Target, the tRNA threonylcarbamoyladenosine biosynthesis protein TsaE from unclassified Candidatus Melainabacteria: MIIQKSMKRLKTFSHRISNSPEKTFRIAFDLASEISKSCLIGLTGEMGVGKTVFAKGFAEGLGIKELITSPTFLGISESYSGRFPFVHMDFYKKVVPKNLIEHFQKSKCIVLIEWINNFETVFKEKLNVDISVLIQYLRNKEGLILENEREIIVL

Starting design, a 68-residue minibinder: MEEVIKKFSPEGQKIAREAHRLFEKYEKHGNVGDYRKFLKLAKKLPKPELEEFEKAIQEFLKELQKKA

Backbone model:
């Protein structure tokens, strides 16, 4: 107990390679399956890198029964069918009402936010995340994208 | 907002005005129930009107953020 006065210091850095959408899904599923309390997850990656596949796997790991698609209206969607209330936000060129974010932060829910780096511009403040996930294209030694491979970094 | 809404169908105008009222109420008082009513009502708009309505709501939000 005493030596674990900060649970955040025990958070494991993870670095996985995915060679398919199915693997990306599984990695996300496994991460979500380990979640035992409300938290805020930031999901970052270039357009087309696999964020939606990750979000689907993540939601499945929470036991969510609906189909998960990228949020379209106001950049937000909610689901209540799984182990936790689940809120999926996308800040790509959209603004979400600040008091709604504050509401979900006070609720015992899981919040997954895509394009979280846009938050500071919109609200003039930083949003603290509990888990940061980065999905990147892998590149060969010439710098060219390896079409089917991604690295997935969890901090 | 009204410049966008007045171009909607008569039913669309009715829906959008009430949805905008609920959104303003939510922004001012923070009652999540008003937000949920707003969502349900706004989504009754035909897709072309919903897209224009969302743009108007986004502009409204951006103006509010400037005053914070």

The target site combined hydrophobic loop residues (F73, L74, V95 and P97), a helix bearing N99, L100 and H103, and the charged E78 and K94. The binder faced it with helices 2, 3 and 4. Nothing was tested experimentally; all structures and effects on binding are computed predictions. Each variant was built on and compared with the working design, the best up to that point. Residues below belong to the binder unless assigned to the target.

## Variant 1: L50F and E54W

L50F with E54W, both in helix 4, was predicted to diminish binding greatly. Both original residues had touched target F73, and E54 also bonded to the target's L74 backbone and K94 side chain. The variant could not be placed reliably, but added bulk and loss of the carboxylate were plausible causes.

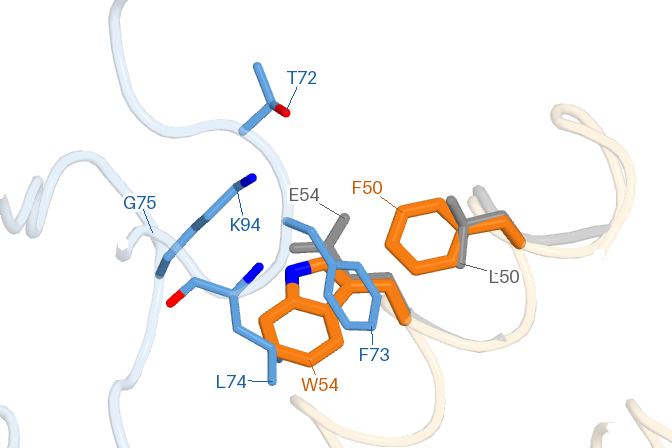
L50F and E54W overlaid on the earlier pose, with old side chains gray, new ones orange and target T72, F73, L74, G75 and K94 blue. These views use one predicted model apiece and draw its polar contacts as dashes; the text goes by what most predictions agree on, which may be fewer bonds.

## Variant 2: K66R

K66R left predicted binding essentially unchanged and was not kept. Neither lysine nor arginine made lasting contact with the target from this position late in helix 4.

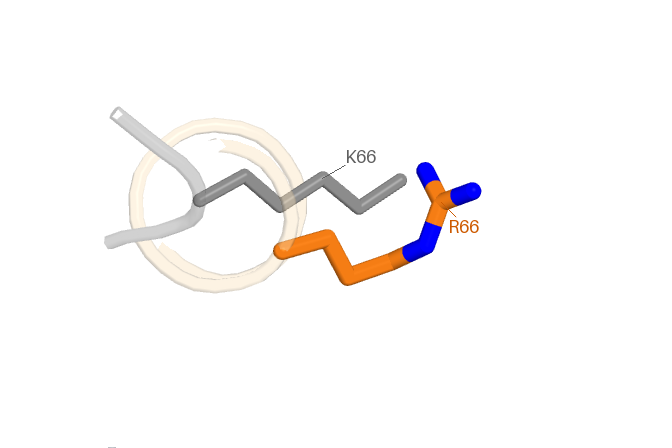
K66R, with no target residue near enough to show.

## Variant 3: E27Y and K66M

The predicted effect of E27Y with K66M was neutral, and the pair was set aside. In helix 2, tyrosine rested on target P97, which glutamate had only grazed, while position 66 remained disengaged. An added contact thus brought no evident benefit.

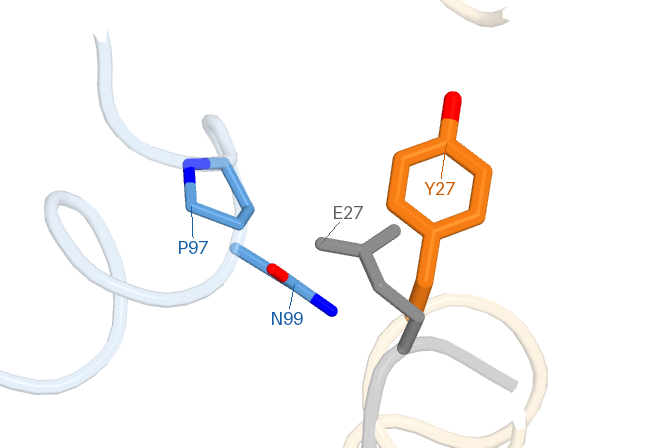
E27Y beside target P97 and N99.

## Variant 4: G30Q and Y35H

With G30Q and Y35H, the binder was predicted to bind worse. The loop glutamine gained a hydrogen bond to target N99, and histidine in helix 3 still touched target L100, but F23 left target P97. The smaller, more polar ring may have covered the leucine less well, although neither mutation was isolated.

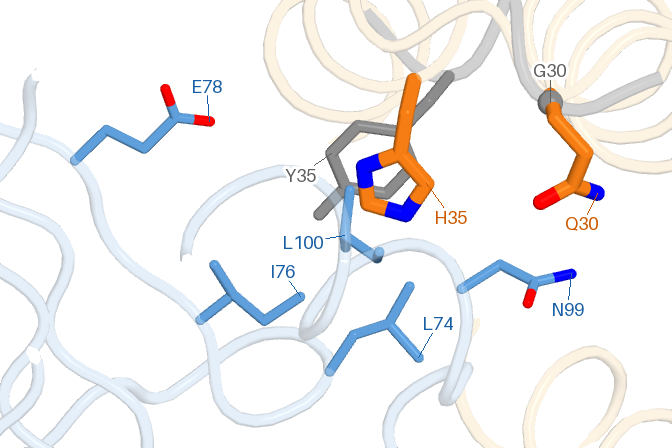
G30Q and Y35H with target L74, I76, E78, N99 and L100.

## Variant 5: E54R

E54R had a strongly negative predicted effect. Glutamate had formed a salt bridge with target K94 and a hydrogen bond to the backbone of target L74. No dependable pose emerged for arginine; the charge reversal probably replaced attraction to the lysine with repulsion.

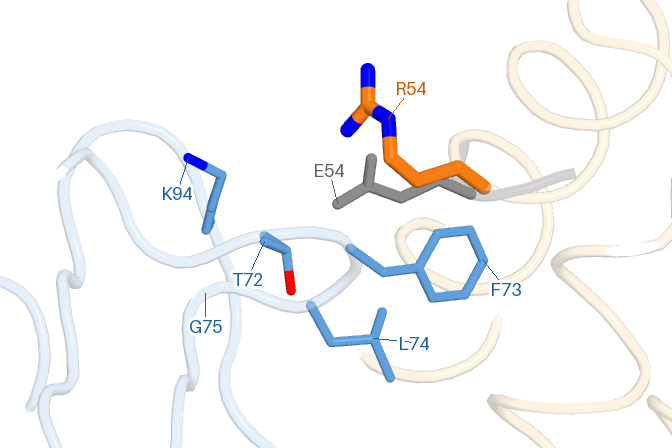
E54R among target T72, F73, L74, G75 and K94.

## Variant 6: K43R

K43R, in helix 3, was predicted to boost binding and entered the working design. Arginine retained the packing against target F73 and added a hydrogen bond to the backbone of target I76, plausibly through its longer reach and additional donors. Elsewhere, G30 bonded to target N99 and V32 met target N99 and L100, while F23 and Y26 lost target P97 and L100, respectively.

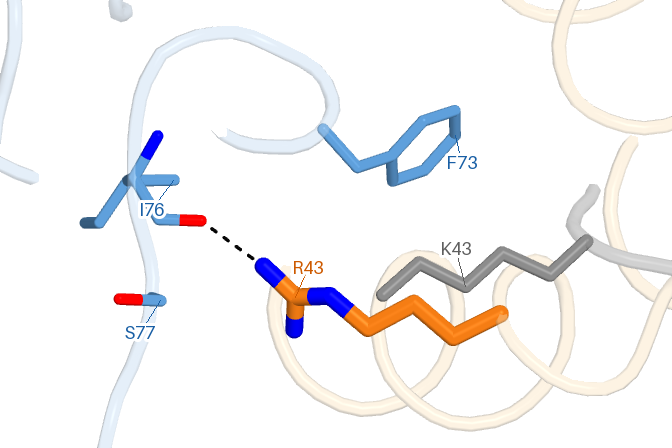
K43R beside target F73, I76 and S77.

## Variant 7: L39W and R43I

The variant carrying L39W and R43I was predicted to bind far more weakly. L39, in helix 3, had contacted target F73, L74 and I76; tryptophan engaged only the phenylalanine, though it also bonded to that residue's backbone. Isoleucine, lacking a side-chain donor, lost the bond to target I76. Either loss could have contributed.

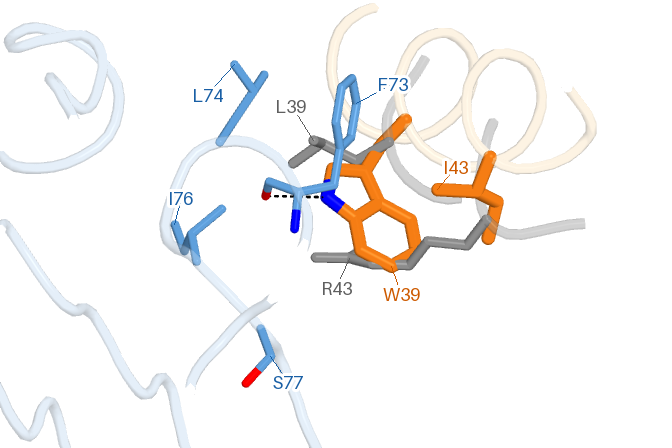
L39W and R43I with target F73, L74, I76 and S77.

## Variant 8: Y26L and L50V

Together, Y26L and L50V were predicted to diminish binding sharply. Y26, in helix 2, had lain against target P97 and N99 and hydrogen-bonded to the latter. Leucine instead touched target L100 and bonded to target N99 through its own backbone, while valine still reached target F73. The smaller side chains may have filled the interface less well.

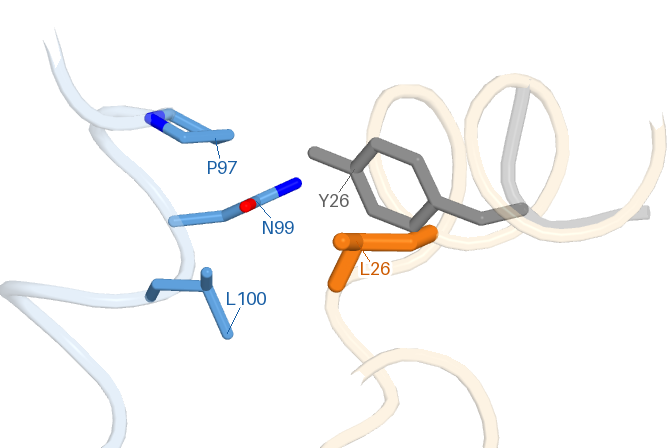
Y26L near target P97, N99 and L100.

## Variant 9: L50R

For L50R alone, the predicted effect was negative. Arginine lay against target F73 as leucine had, so the local contact offered no explanation. Despite some gains elsewhere, G30 and V32 lost target N99 and R36 lost target F104, suggesting a less favorable seating of the binder.

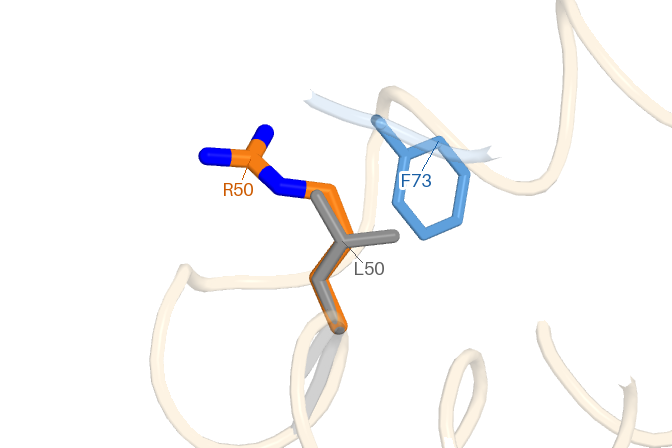
L50R beside target F73, with the old binder overlaid on the new pose.

## Variant 10: R36S and Q58D

R36S with Q58D gave a variant predicted to bind far worse. From helix 3, R36 had salt-bridged target E78, hydrogen-bonded to target Y80 and touched target L100 and F104. Q58, in helix 4, had bonded to the backbone of target V95. The new pose was uncertain, but both replacements were probably too short to preserve these interactions.

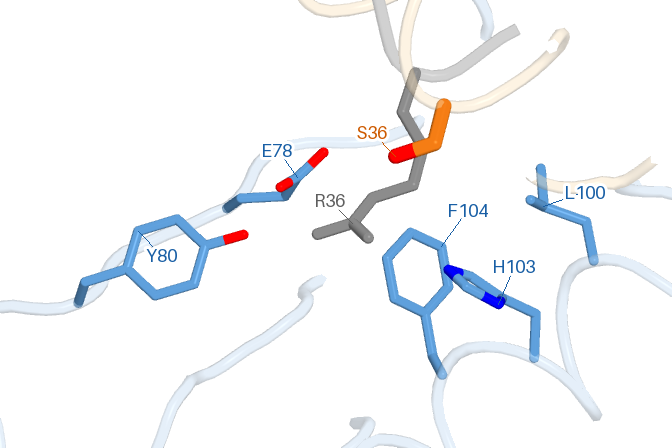
R36S with target E78, Y80, L100, H103 and F104.

## Variant 11: R36Y and R43N

R36Y and R43N were jointly predicted to diminish binding. Tyrosine touched and hydrogen-bonded to target E78 but replaced neither the salt bridge nor the bond to target Y80. Asparagine scarcely reached target F73 and lost the bond to target I76. Arginine's length or charge may have been missed at either position.

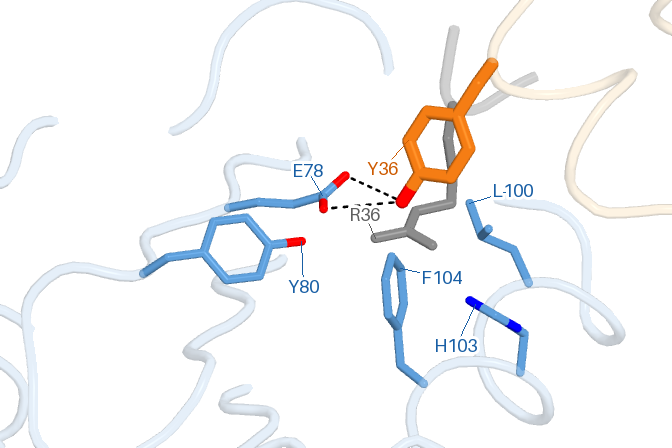
R36Y with target E78, Y80, L100, H103 and F104.

## Variant 12: A42G and L50R

With A42G and L50R, the binder was predicted to bind more tightly, and both were carried forward. Glycine in helix 3 largely gave up alanine's contact with target F73, while R50 touched that ring and F53 newly joined it. Because L50R alone had been unfavorable, removing the methyl group evidently helped in this background, perhaps by making room for the ring. A42G was not tried alone.

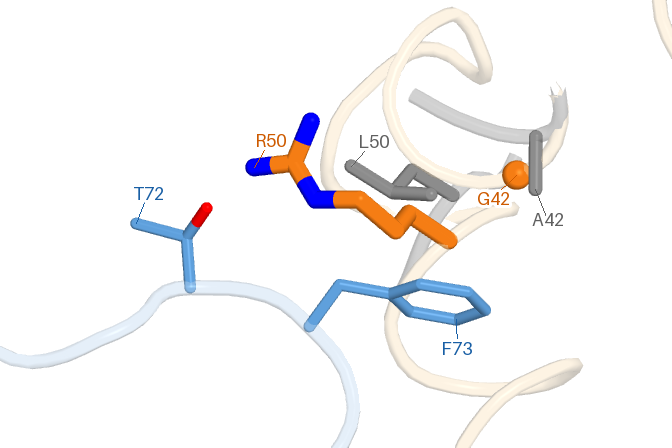
A42G and L50R around target T72 and F73.

## Variant 13: G42N

The predicted effect of G42N was strongly negative. Glycine had only brushed target F73, and no reliable pose was found with asparagine. The added side chain probably occupied space needed by the target's ring.

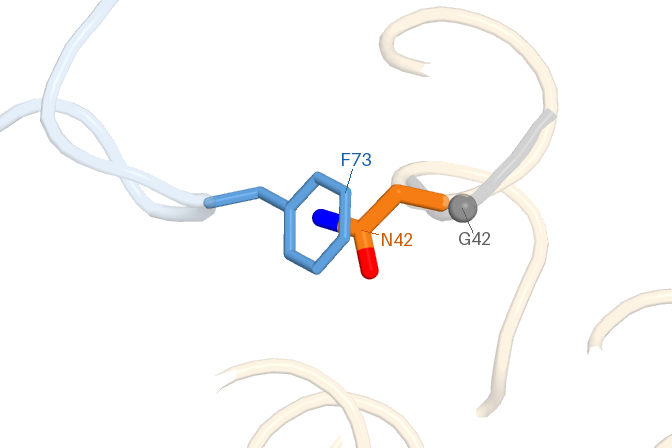
G42N near target F73, overlaid on the earlier pose.

## Variant 14: G30A and R43L

G30A with R43L was predicted to diminish binding substantially. Alanine lost the loop's backbone hydrogen bond to target N99, perhaps by restricting its conformation. Leucine kept contact with target F73 but lost the bond to target I76, and R36 came away from target L100 and F104. The two mutations' contributions could not be separated.

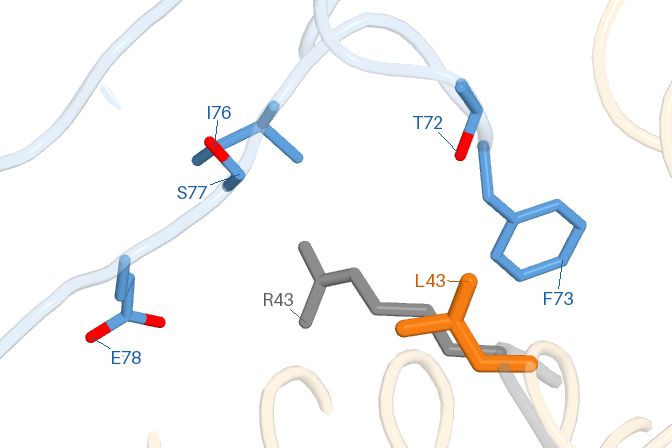
R43L with target T72, F73, I76, S77 and E78.

## Variant 15: E54D and Q65A

E54D with Q65A had a positive predicted effect, and this variant became the working design. Aspartate preserved glutamate's interactions with target F73, L74 and K94 on a shorter side chain. Further along helix 4, alanine largely withdrew from target V122 and F123, while K62 gained a hydrogen bond to the backbone of target K93. The helix may have settled more favorably, through either mutation or both.

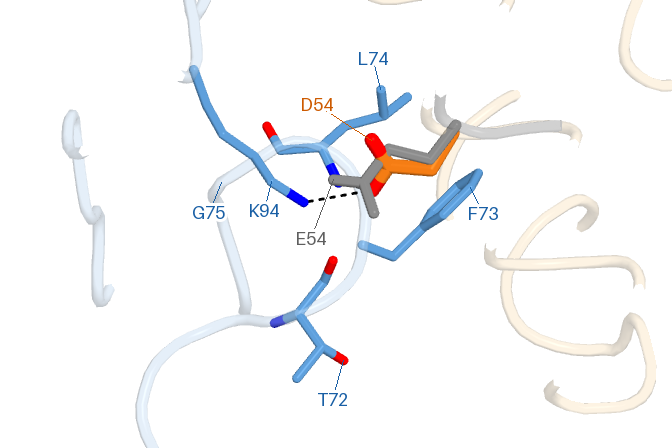
E54D among target T72, F73, L74, G75 and K94.

## Variant 16: K62R

K62R made no appreciable difference to predicted binding and was not adopted. Arginine kept the bond to the backbone of target K93 but lost packing against target V95, while A65 met target F123. Either basic residue seemed adequate.

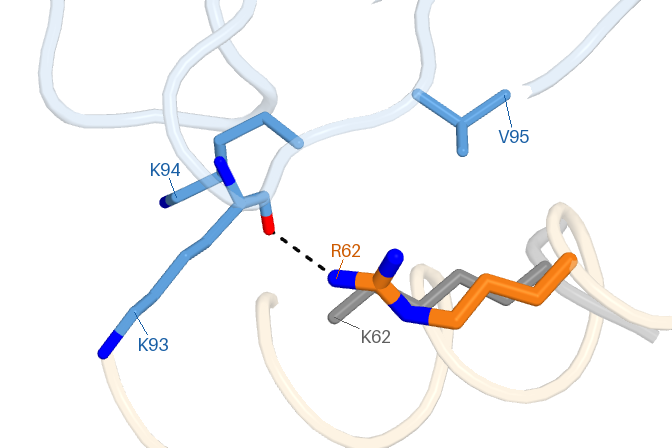
K62R beside target K93, K94 and V95.

## Variant 17: R36S and L39R

After R36S and L39R, the binder was predicted to bind much more weakly. Serine made no lasting target contact, and R43 lost its bond to target I76. R39 retained leucine's packing partners and formed its own salt bridge with target E78, which apparently could not make up for the network around R36.

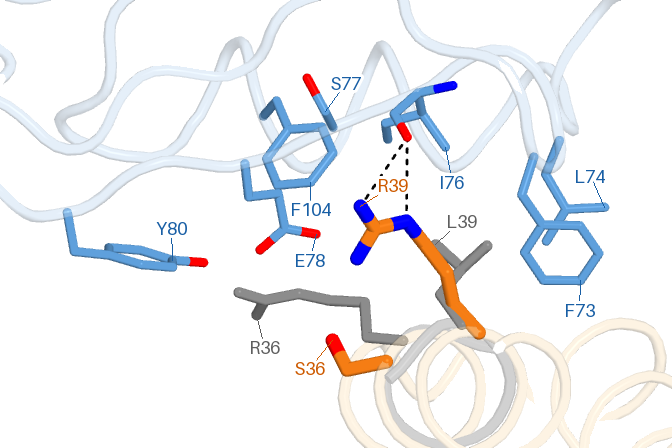
R36S and L39R with target F73, L74, I76, S77, E78, Y80 and F104.

## Variant 18: L41I and A56P

Predicted binding was about the same with L41I and A56P, in helices 3 and 4, and neither was retained. These positions had no persistent target contact before or after. Proline usually strains a helix, but no net penalty appeared here.

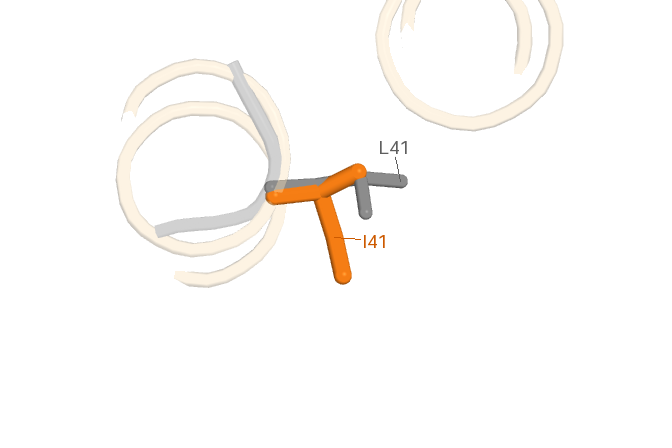
L41I, with no target residue close enough to draw.

## Variant 19: G30N and F38N

The combination of G30N and F38N was predicted to bind far worse. N30 still hydrogen-bonded to target N99, whereas N38, in helix 3, hardly reached target L74, against which phenylalanine had packed. Lost hydrophobic cover was a likely cause, though replacing the loop glycine may also have mattered.

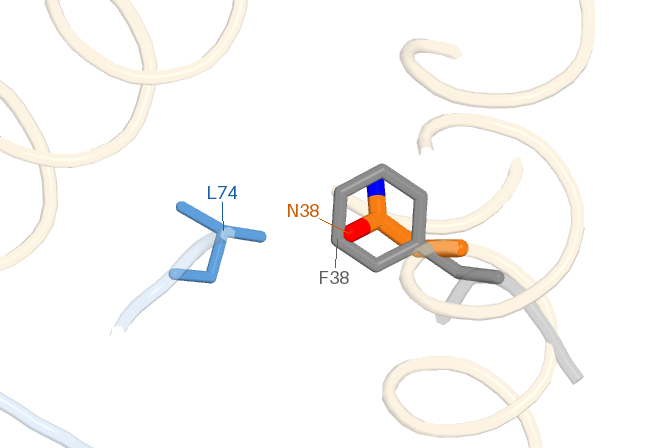
F38N beside target L74.

## The final design and what the target favors

Variant 15 was the best overall. It carried A42G, K43R, L50R, E54D and Q65A, had a confidently modelled interface and was predicted to bind far better than the starting design.

Final sequence: MEEVIKKFSPEGQKIAREAHRLFEKYEKHGNVGDYRKFLKLGRKLPKPEREEFDKAIQEFLKELAKKA

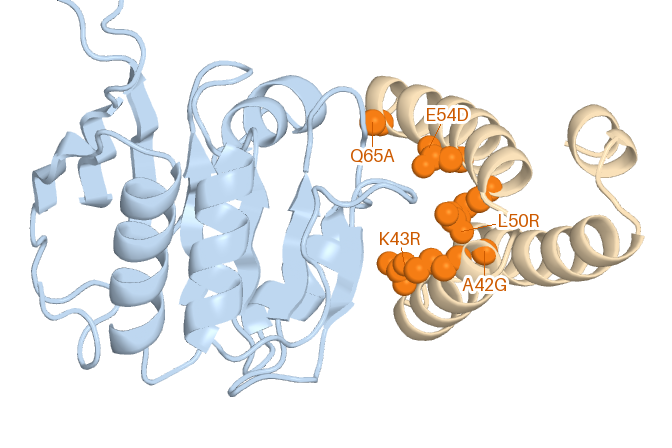
The final complex, with the target pale blue, the binder pale orange and side chains that differ from the start as orange spheres.

The predictions favor enclosing target F73 and L74 with hydrophobic side chains (F38, L39, F53 and I57) while leaving room at position 42. Arginine at position 50 was favored only alongside G42.

Around this patch, they favor specific polar partners: arginine at 36 for target E78 and Y80, arginine at 43 for the backbone of target I76, and an acidic residue at 54 for target K94 and the backbone of target L74. Y26 and G30 supply hydrogen bonds to target N99, with V32 and Y35 covering target L100. Along helix 4, Q58 and a basic residue at 62 bond to the target's backbone, L61 covers target V95 and P97, and alanine suffices at 65 alongside D54.

The predictions argue most directly against a positive charge at 54 and asparagine at 42. Paired mutations also suggest avoiding replacement of R36, R43 or G30, loss of the large aromatic side chains at 26, 35 and 38, and extra bulk at 39. Changes at 27, 41, 56 and 66 offered no predicted gain.